# Reading a minibinder's interface with a viral tail protein

The target is a tail protein from a viral metagenome, possibly a single domain of it: MAISSVKAALAVDLAAITTANGYSTNTAKVYKVPKMLHEVDTTYMPAWSVFLINSPALFDNESGVGYELNYGVIAFNKVDVDEDESGDMEDILVLMFEDFVSKMKTGTTLKLDGVQEIRIRDFFPMLDVLKGQAYIPITIHYYGG

The starting binder has 87 residues: SLKEEIRRKFVKLQGLLKVKAKMPPSPFDPLIKILLSKLKEAIEKGDDKKISAVLDEAISVLEFDFRVAIAKGMGPENFLSILEQNQ

Here is the predicted structure of the unmutated complex.
């Protein structure tokens, strides 16, 4: 199993976070390259960006190679001005995060050969500095023997 | 003017990066690296509006990174003093 399949599976899983599939978030776009808030058109929100940060080796032996695959995941959303008072940006980003957590437990990424664990490291809703963006660093333990 | 705003933002970013260099690694380091790469690209293209937008976002991410560092036990007095010196 190639490491490139892990990012592809992450992108498929993120794209499947839709109301049709029983989620609170109705994902409109997944970027497989690093995107920042100023680069995402609001007509494509809710959106995700997923990108590999690094992949240090945990071990390299006769049985195979183990990696920590460190990914950045960025959630992008907007709140309509008319709805701002009843659904603040923090609540919307938390719903995206909860859907992400659920999908990581049930999606295709965890089922890939070689994927041992998906660790969600943190959730940073950047509300007062980058309205509409949350950063979710994750680590995937991958054994590619 | 836009050019003067860009110059002021560059000075601010440089000051924040000096503070950053004295801090331990953080989960925001990859975002900052990406933003600095995008800034270089915008400068090479001479796109002043994009330069200004990337500067704003880089400054915002650095300021958020510092707030997280304070919450994790870096003394507020020390952090505020460093920020004041780089205004």

The site spans two neighboring patches on the target. One is a loop and helix carrying Pro34, Met36, Leu37, His38 and Glu39. The other is a largely hydrophobic surface of strands, including Phe51, Ile53, Phe124, Pro125, Met126 and Tyr135. The binder meets them with its second and third helices and the loop before the second. All structures and binding effects here are computed, not observed.

## Ser60Met

Should Ser60Met make the binder hold the target less well? No, predicted binding is about the same. Ser60, in the binder's third helix, has no steady contact, and the longer methionine only grazes the target's Met126 and Gln133. The swap is set aside.

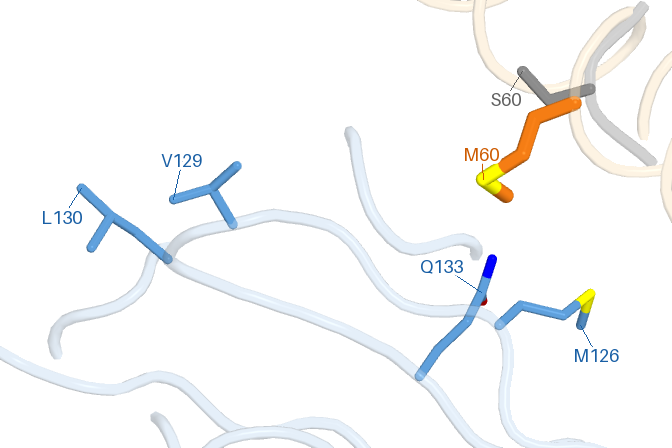
Ser60Met, with the old side chain in gray, the new one in orange, and target residues including Met126 and Gln133 in blue. Throughout, dashed lines are the polar contacts of just the one model drawn; a bond that most other predictions lack is treated as absent in the text.

## Lys72Arg

Imagine changing only Lys72Arg: how would affinity compare? It is predicted to be higher. Lys72, farther along the third helix, makes no lasting contact, whereas arginine forms a salt bridge with the target's Asp122. The charge is unchanged, so the gain probably comes from the reach and broad hydrogen-bonding tip of arginine. This becomes the best design so far.

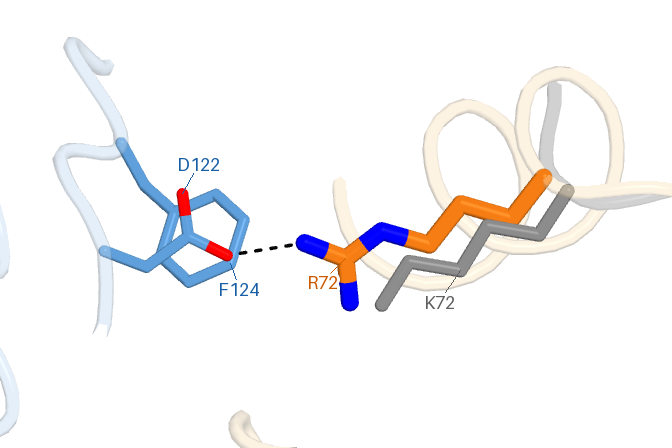
Lys72Arg beside the target's Asp122 and Phe124.

## Phe28Tyr + Val61Glu

Could Phe28Tyr + Val61Glu boost binding? No, the prediction is a large drop, with no reliable bound arrangement. In the binder, Phe28 of the second helix lies against the target's Phe124, Met126 and Tyr135, and Val61 of the third brushes Met126. Both swaps bring polar groups to a greasy surface, but this round cannot separate their effects. Neither is kept.

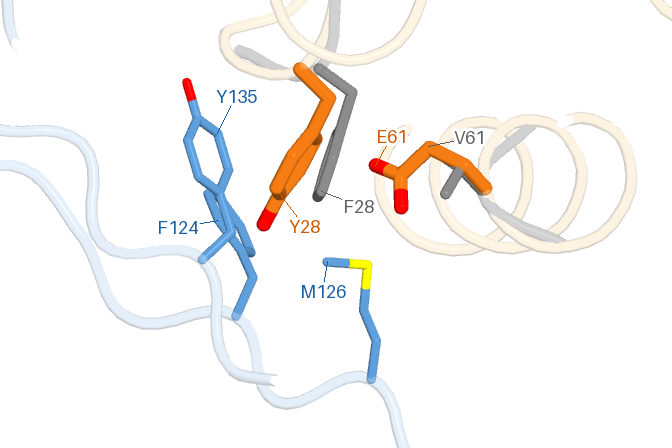
Phe28Tyr + Val61Glu laid onto the earlier design's pose, with the target's Phe124, Met126 and Tyr135.

## Val68Ala

What is the likely effect of Val68Ala? A loss in predicted binding. The third helix's Val68 rests on the target's Phe124, and alanine loses that contact, presumably because a lone methyl group cannot reach the ring. Valine stays.

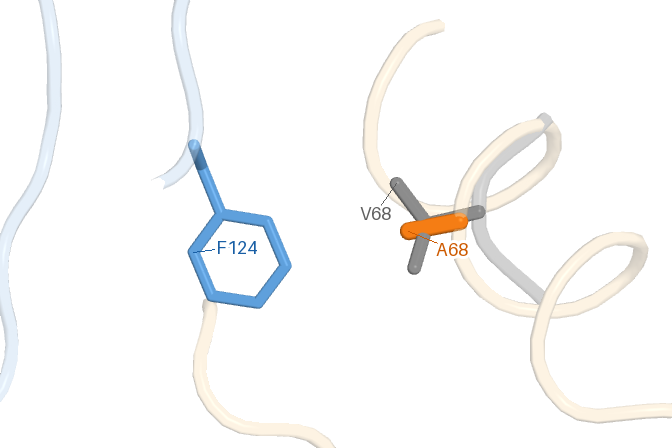
Val68Ala near the target's Phe124.

## Phe28Met + Glu57Arg

Does Phe28Met + Glu57Arg give a stronger binder, a weaker one, or no change? A far weaker one is predicted, and its position on the target is uncertain. The binder's Glu57, in the third helix, lies against the target's Met36 and Leu37 and hydrogen-bonds to the backbone of Leu37 and His38, and also to His38 itself and Gln133. Arginine cannot accept hydrogen bonds as glutamate does, while methionine removes the ring at position 28. Either could be costly, and both are dropped.

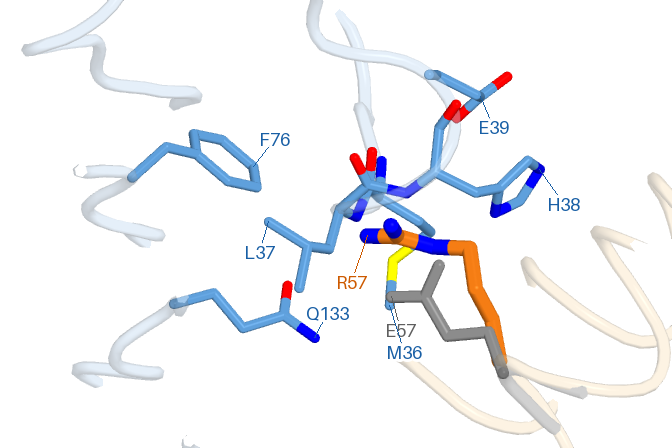
Glu57Arg laid onto the earlier design's pose, with target residues including Met36, Leu37, His38 and Gln133.

## Pro30Tyr + Leu35Phe

Should Pro30Tyr + Leu35Phe bind worse than the best design so far? Yes, far worse in the prediction, which finds no convincing complex. On the binder's second helix, Pro30 touches the target's Ile53 and Leu35 touches Met36. Larger rings may crowd these spots, or losing proline may alter the helix, but we cannot tell which swap matters. The pair is discarded.

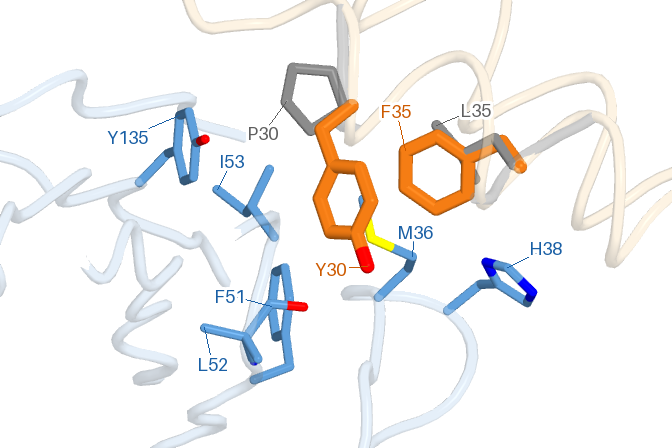
Pro30Tyr + Leu35Phe laid onto the earlier design's pose, with target residues including Met36, Phe51 and Ile53.

## Phe28Tyr

Suppose the only difference is Phe28Tyr: what happens to affinity? It is predicted to fall sharply. Tyrosine still meets the target's Phe124 and Met126 but loses Tyr135, and the binder's Phe64 comes away from Phe124. The added hydroxyl seems to fit poorly in this hydrophobic cluster. That could be enough to explain the earlier result with Val61Glu, whose own effect remains unknown. Phenylalanine stays.

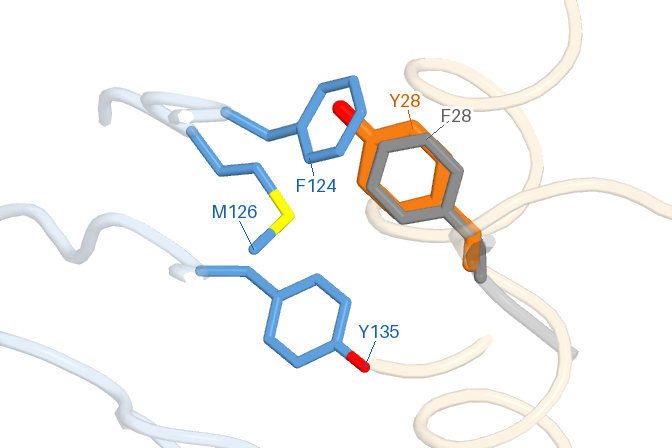
Phe28Tyr among the target's Phe124, Met126 and Tyr135.

## Glu57Trp

Might Glu57Trp strengthen binding? No, modelled binding is much weaker, with no trustworthy placement. Tryptophan is bulky and lacks the carboxylate that the binder's Glu57 offers to the target's backbone at Leu37 and His38. This suggests that the spot needs a hydrogen-bond acceptor, which fits the arginine variant too. Glutamate is retained.

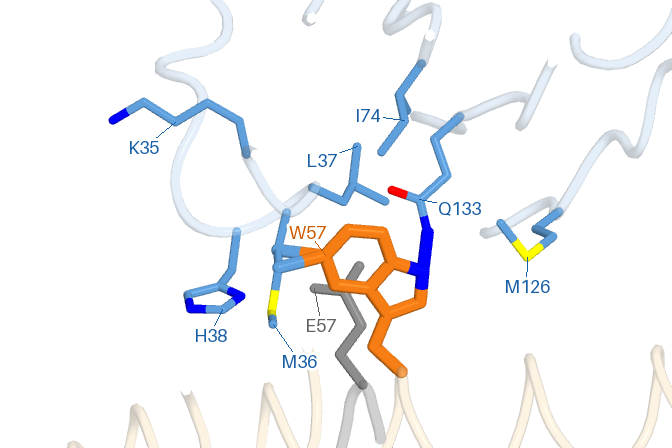
Glu57Trp with target residues including Met36, Leu37, His38 and Gln133.

## Ser60Met + Phe64Lys

What should we expect from Ser60Met + Phe64Lys? A gain in predicted binding. In the third helix, Phe64 lies against the target's Phe124, Pro125 and Met126. Lysine keeps the Met126 contact and hydrogen-bonds to the backbone of Pro125, while the binder's Met60 now settles against Met126 as well.

Lysine may suit this strand because it combines a greasy stem with a tip that can donate to a backbone carbonyl. Ser60Met alone changed little, so Phe64Lys appears necessary for the gain, though it may need the methionine beside it. Both join Arg72 in the best design so far.

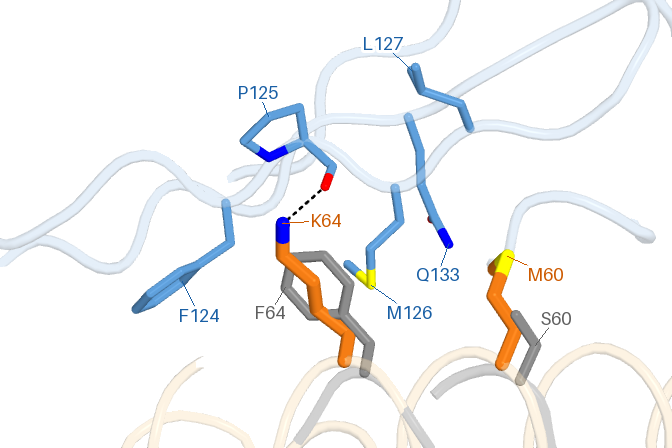
Ser60Met + Phe64Lys with target residues including Phe124, Pro125 and Met126.

## Val11Ala

Where does Val11Ala belong: stronger, weaker or unchanged? Unchanged, by the prediction. Neither side chain at this position in the binder's first helix makes steady contact with the target. A salt bridge between the binder's Lys50 and the target's Glu39 disappears, with no evident cost. The swap is not adopted.

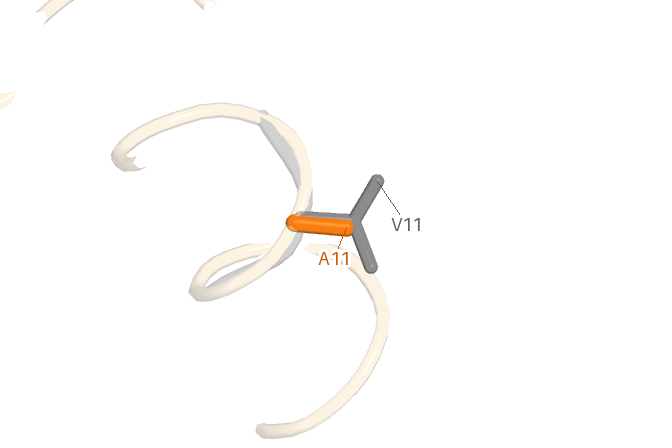
Val11Ala, with no target residue close enough to be drawn.

## Lys50Leu + Arg72Phe

Would Lys50Leu + Arg72Phe leave us with a poorer binder? Yes, predicted binding is far poorer. In the third helix, Lys50 touches the target's His38 and pairs with Glu39, while Arg72 pairs with Asp122 and leans on Phe124. Leucine only skims His38, and phenylalanine finds no steady partner. Losing both salt bridges is a plausible cause, though the cost cannot be divided between the swaps. Both charged residues stay.

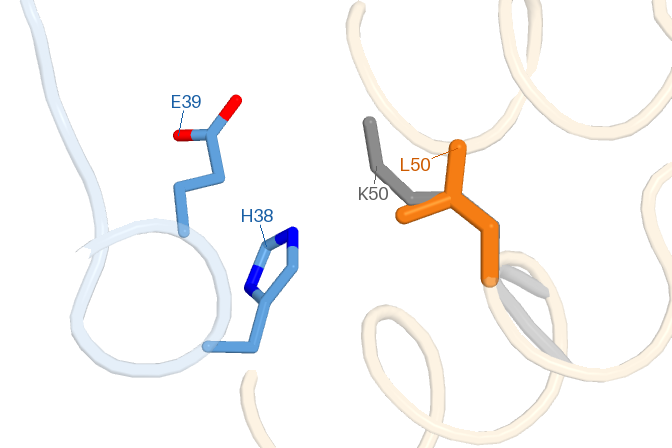
Lys50Leu beside the target's His38 and Glu39.

## Leu35Tyr + Val54Ser

Picture the binder with Leu35Tyr + Val54Ser: how does its affinity compare? It is predicted to be comparable. Tyr35 keeps leucine's contact with the target's Met36 and adds a hydrogen bond to Gln133. In the third helix, Val54 lay against the target's His38, and serine instead hydrogen-bonds to it and touches Met36.

Elsewhere, the binder's Lys38 gains packing with the target's Pro34, and its Glu57 trades a hydrogen bond to His38 for packing. The binder's Ile34 loses Met36, and its Lys50 loses the Glu39 salt bridge. Gains and losses may cancel, and the pair is not kept.

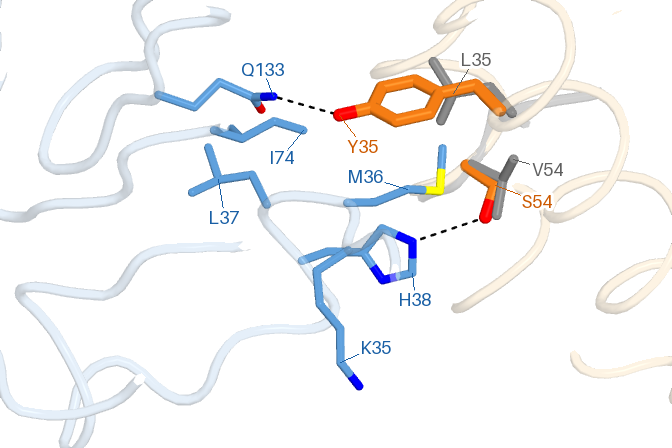
Leu35Tyr + Val54Ser with target residues including Met36, His38 and Gln133.

## Pro27Gly

Could Pro27Gly improve binding? No, a large reduction is predicted. Pro27, in the loop before the binder's second helix, sits on the target's Phe124 and makes a backbone hydrogen bond to Tyr135. Glycine has only a faint contact with Tyr135. The binder's Phe28 also loses Tyr135, and its Arg72 loses Phe124. Proline probably supplies both a packing surface and the stiffness that positions its neighbors, and it stays.

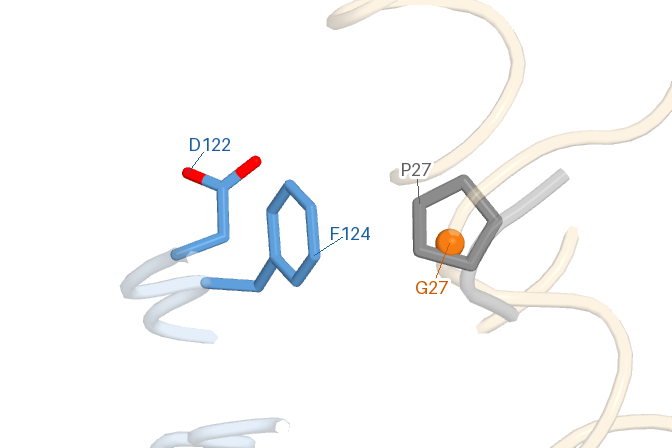
Pro27Gly near the target's Asp122 and Phe124.

## Glu63Gln + Pro76Thr

What is Glu63Gln + Pro76Thr likely to do? Nothing much to predicted binding. Position 63 is in the binder's third helix and position 76 in a later loop, and neither engages the target steadily before or after. The swaps are left out.

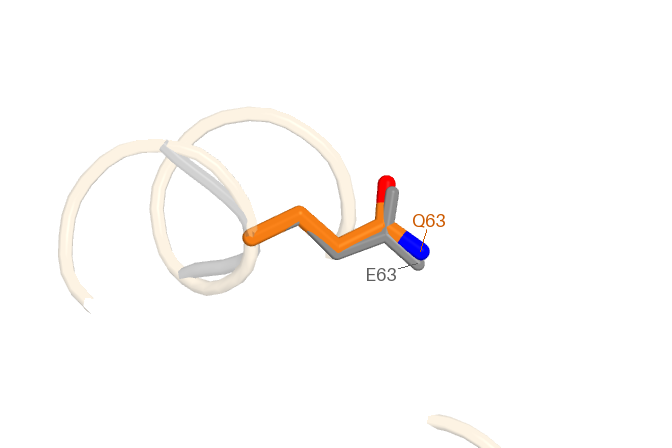
Glu63Gln, with no target residue near enough to show.

## Leu35Tyr + Glu41Ala

Is Leu35Tyr + Glu41Ala stronger, weaker or level? Level, as modelled. Tyr35 takes over leucine's contact with the target's Met36, this time without the Gln133 hydrogen bond. Position 41, also in the second helix, has no steady contact either way. The binder's Val54 gains Met36 as its Ile34 loses it, and its Glu57 gains packing with His38. Neither swap is carried forward.

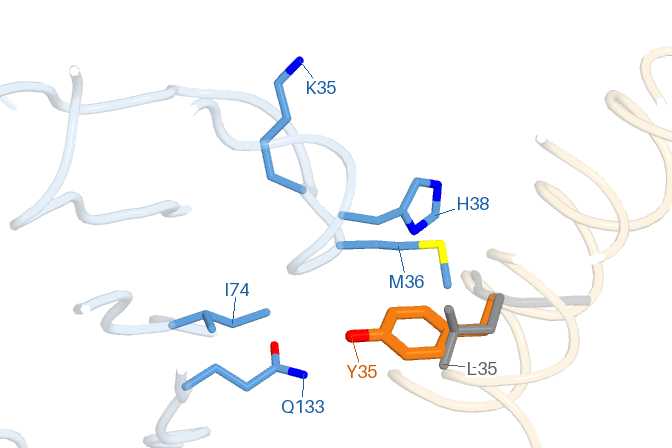
Leu35Tyr with target residues including Met36, His38 and Gln133.

## Leu35Tyr

Should Leu35Tyr alone bind worse than the best design so far? No, it is expected to bind about as well. Tyrosine again lies on the target's Met36, which exchanges the binder's Ile34 for Val54, and the binder's Phe28 loses the target's Met126. Position 35 seems to have room for a ring without profiting from it, so leucine remains.

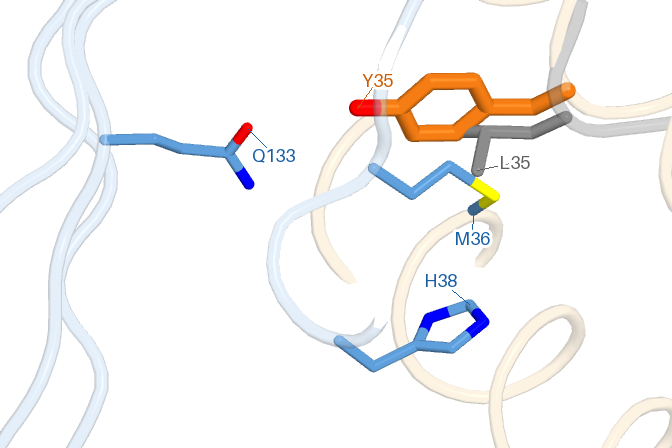
Leu35Tyr with the target's Met36, His38 and Gln133.

## Leu31Lys

Imagine a binder differing only by Leu31Lys: how would its affinity compare? It is predicted to be far lower, and no dependable bound structure emerges. Leu31, in the second helix, contacts the target's Met36 and Tyr135, linking the two patches. Lysine would probably bury a charge there with nothing to pair with. The swap is dropped.

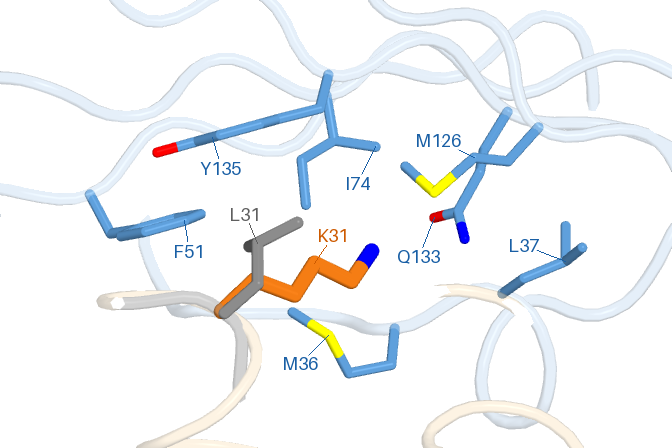
Leu31Lys laid onto the earlier design's pose, with target residues including Met36, Phe51 and Tyr135.

## The resulting design

The best design overall carries Ser60Met + Phe64Lys + Lys72Arg. It is predicted to bind better than the starting binder, and its interface is modelled with confidence.

Its sequence is: SLKEEIRRKFVKLQGLLKVKAKMPPSPFDPLIKILLSKLKEAIEKGDDKKISAVLDEAIMVLEKDFRVAIARGMGPENFLSILEQNQ

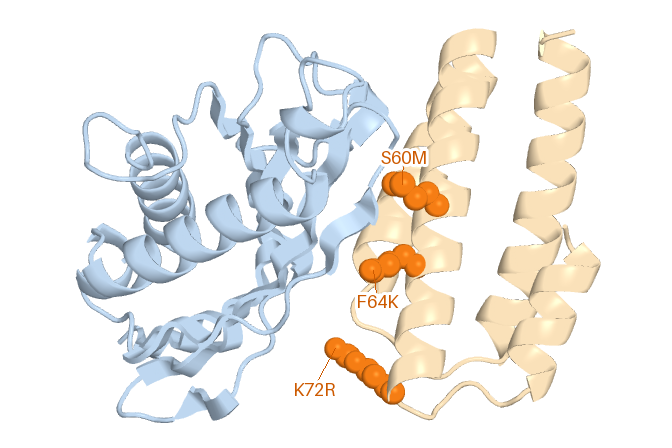
The whole final complex, with the target in pale blue, the binder in pale orange, and side chains that differ from the start as orange spheres.

## What this target wants from a binder

The predictions favor a closely fitted hydrophobic center: the binder's Pro27, Phe28, Leu31 and Val68 against the target's Phe124, Met126, Tyr135 and Met36. The binder's Pro30 and Ile34 extend this surface toward the target's Ile53 and Phe51, though neither was changed alone.

Around that center, they favor polar side chains with specific partners. The binder's Glu57 meets the target's backbone at Leu37 and His38, Arg72 pairs with Asp122, and Lys64 reaches the backbone of Pro125, with Met60 alongside on Met126. The binder's Lys38 and Lys50 pair with the target's Glu39, although the Lys50 bridge can lapse at little predicted cost.

The predictions argue against a hydroxyl at binder position 28, lysine at 31, glycine at 27, alanine at 68, tryptophan at 57, and making 50 and 72 hydrophobic together. Tyrosine at 35, alone or with serine at 54, is tolerated but brings no predicted gain, as are the swaps tried away from the interface.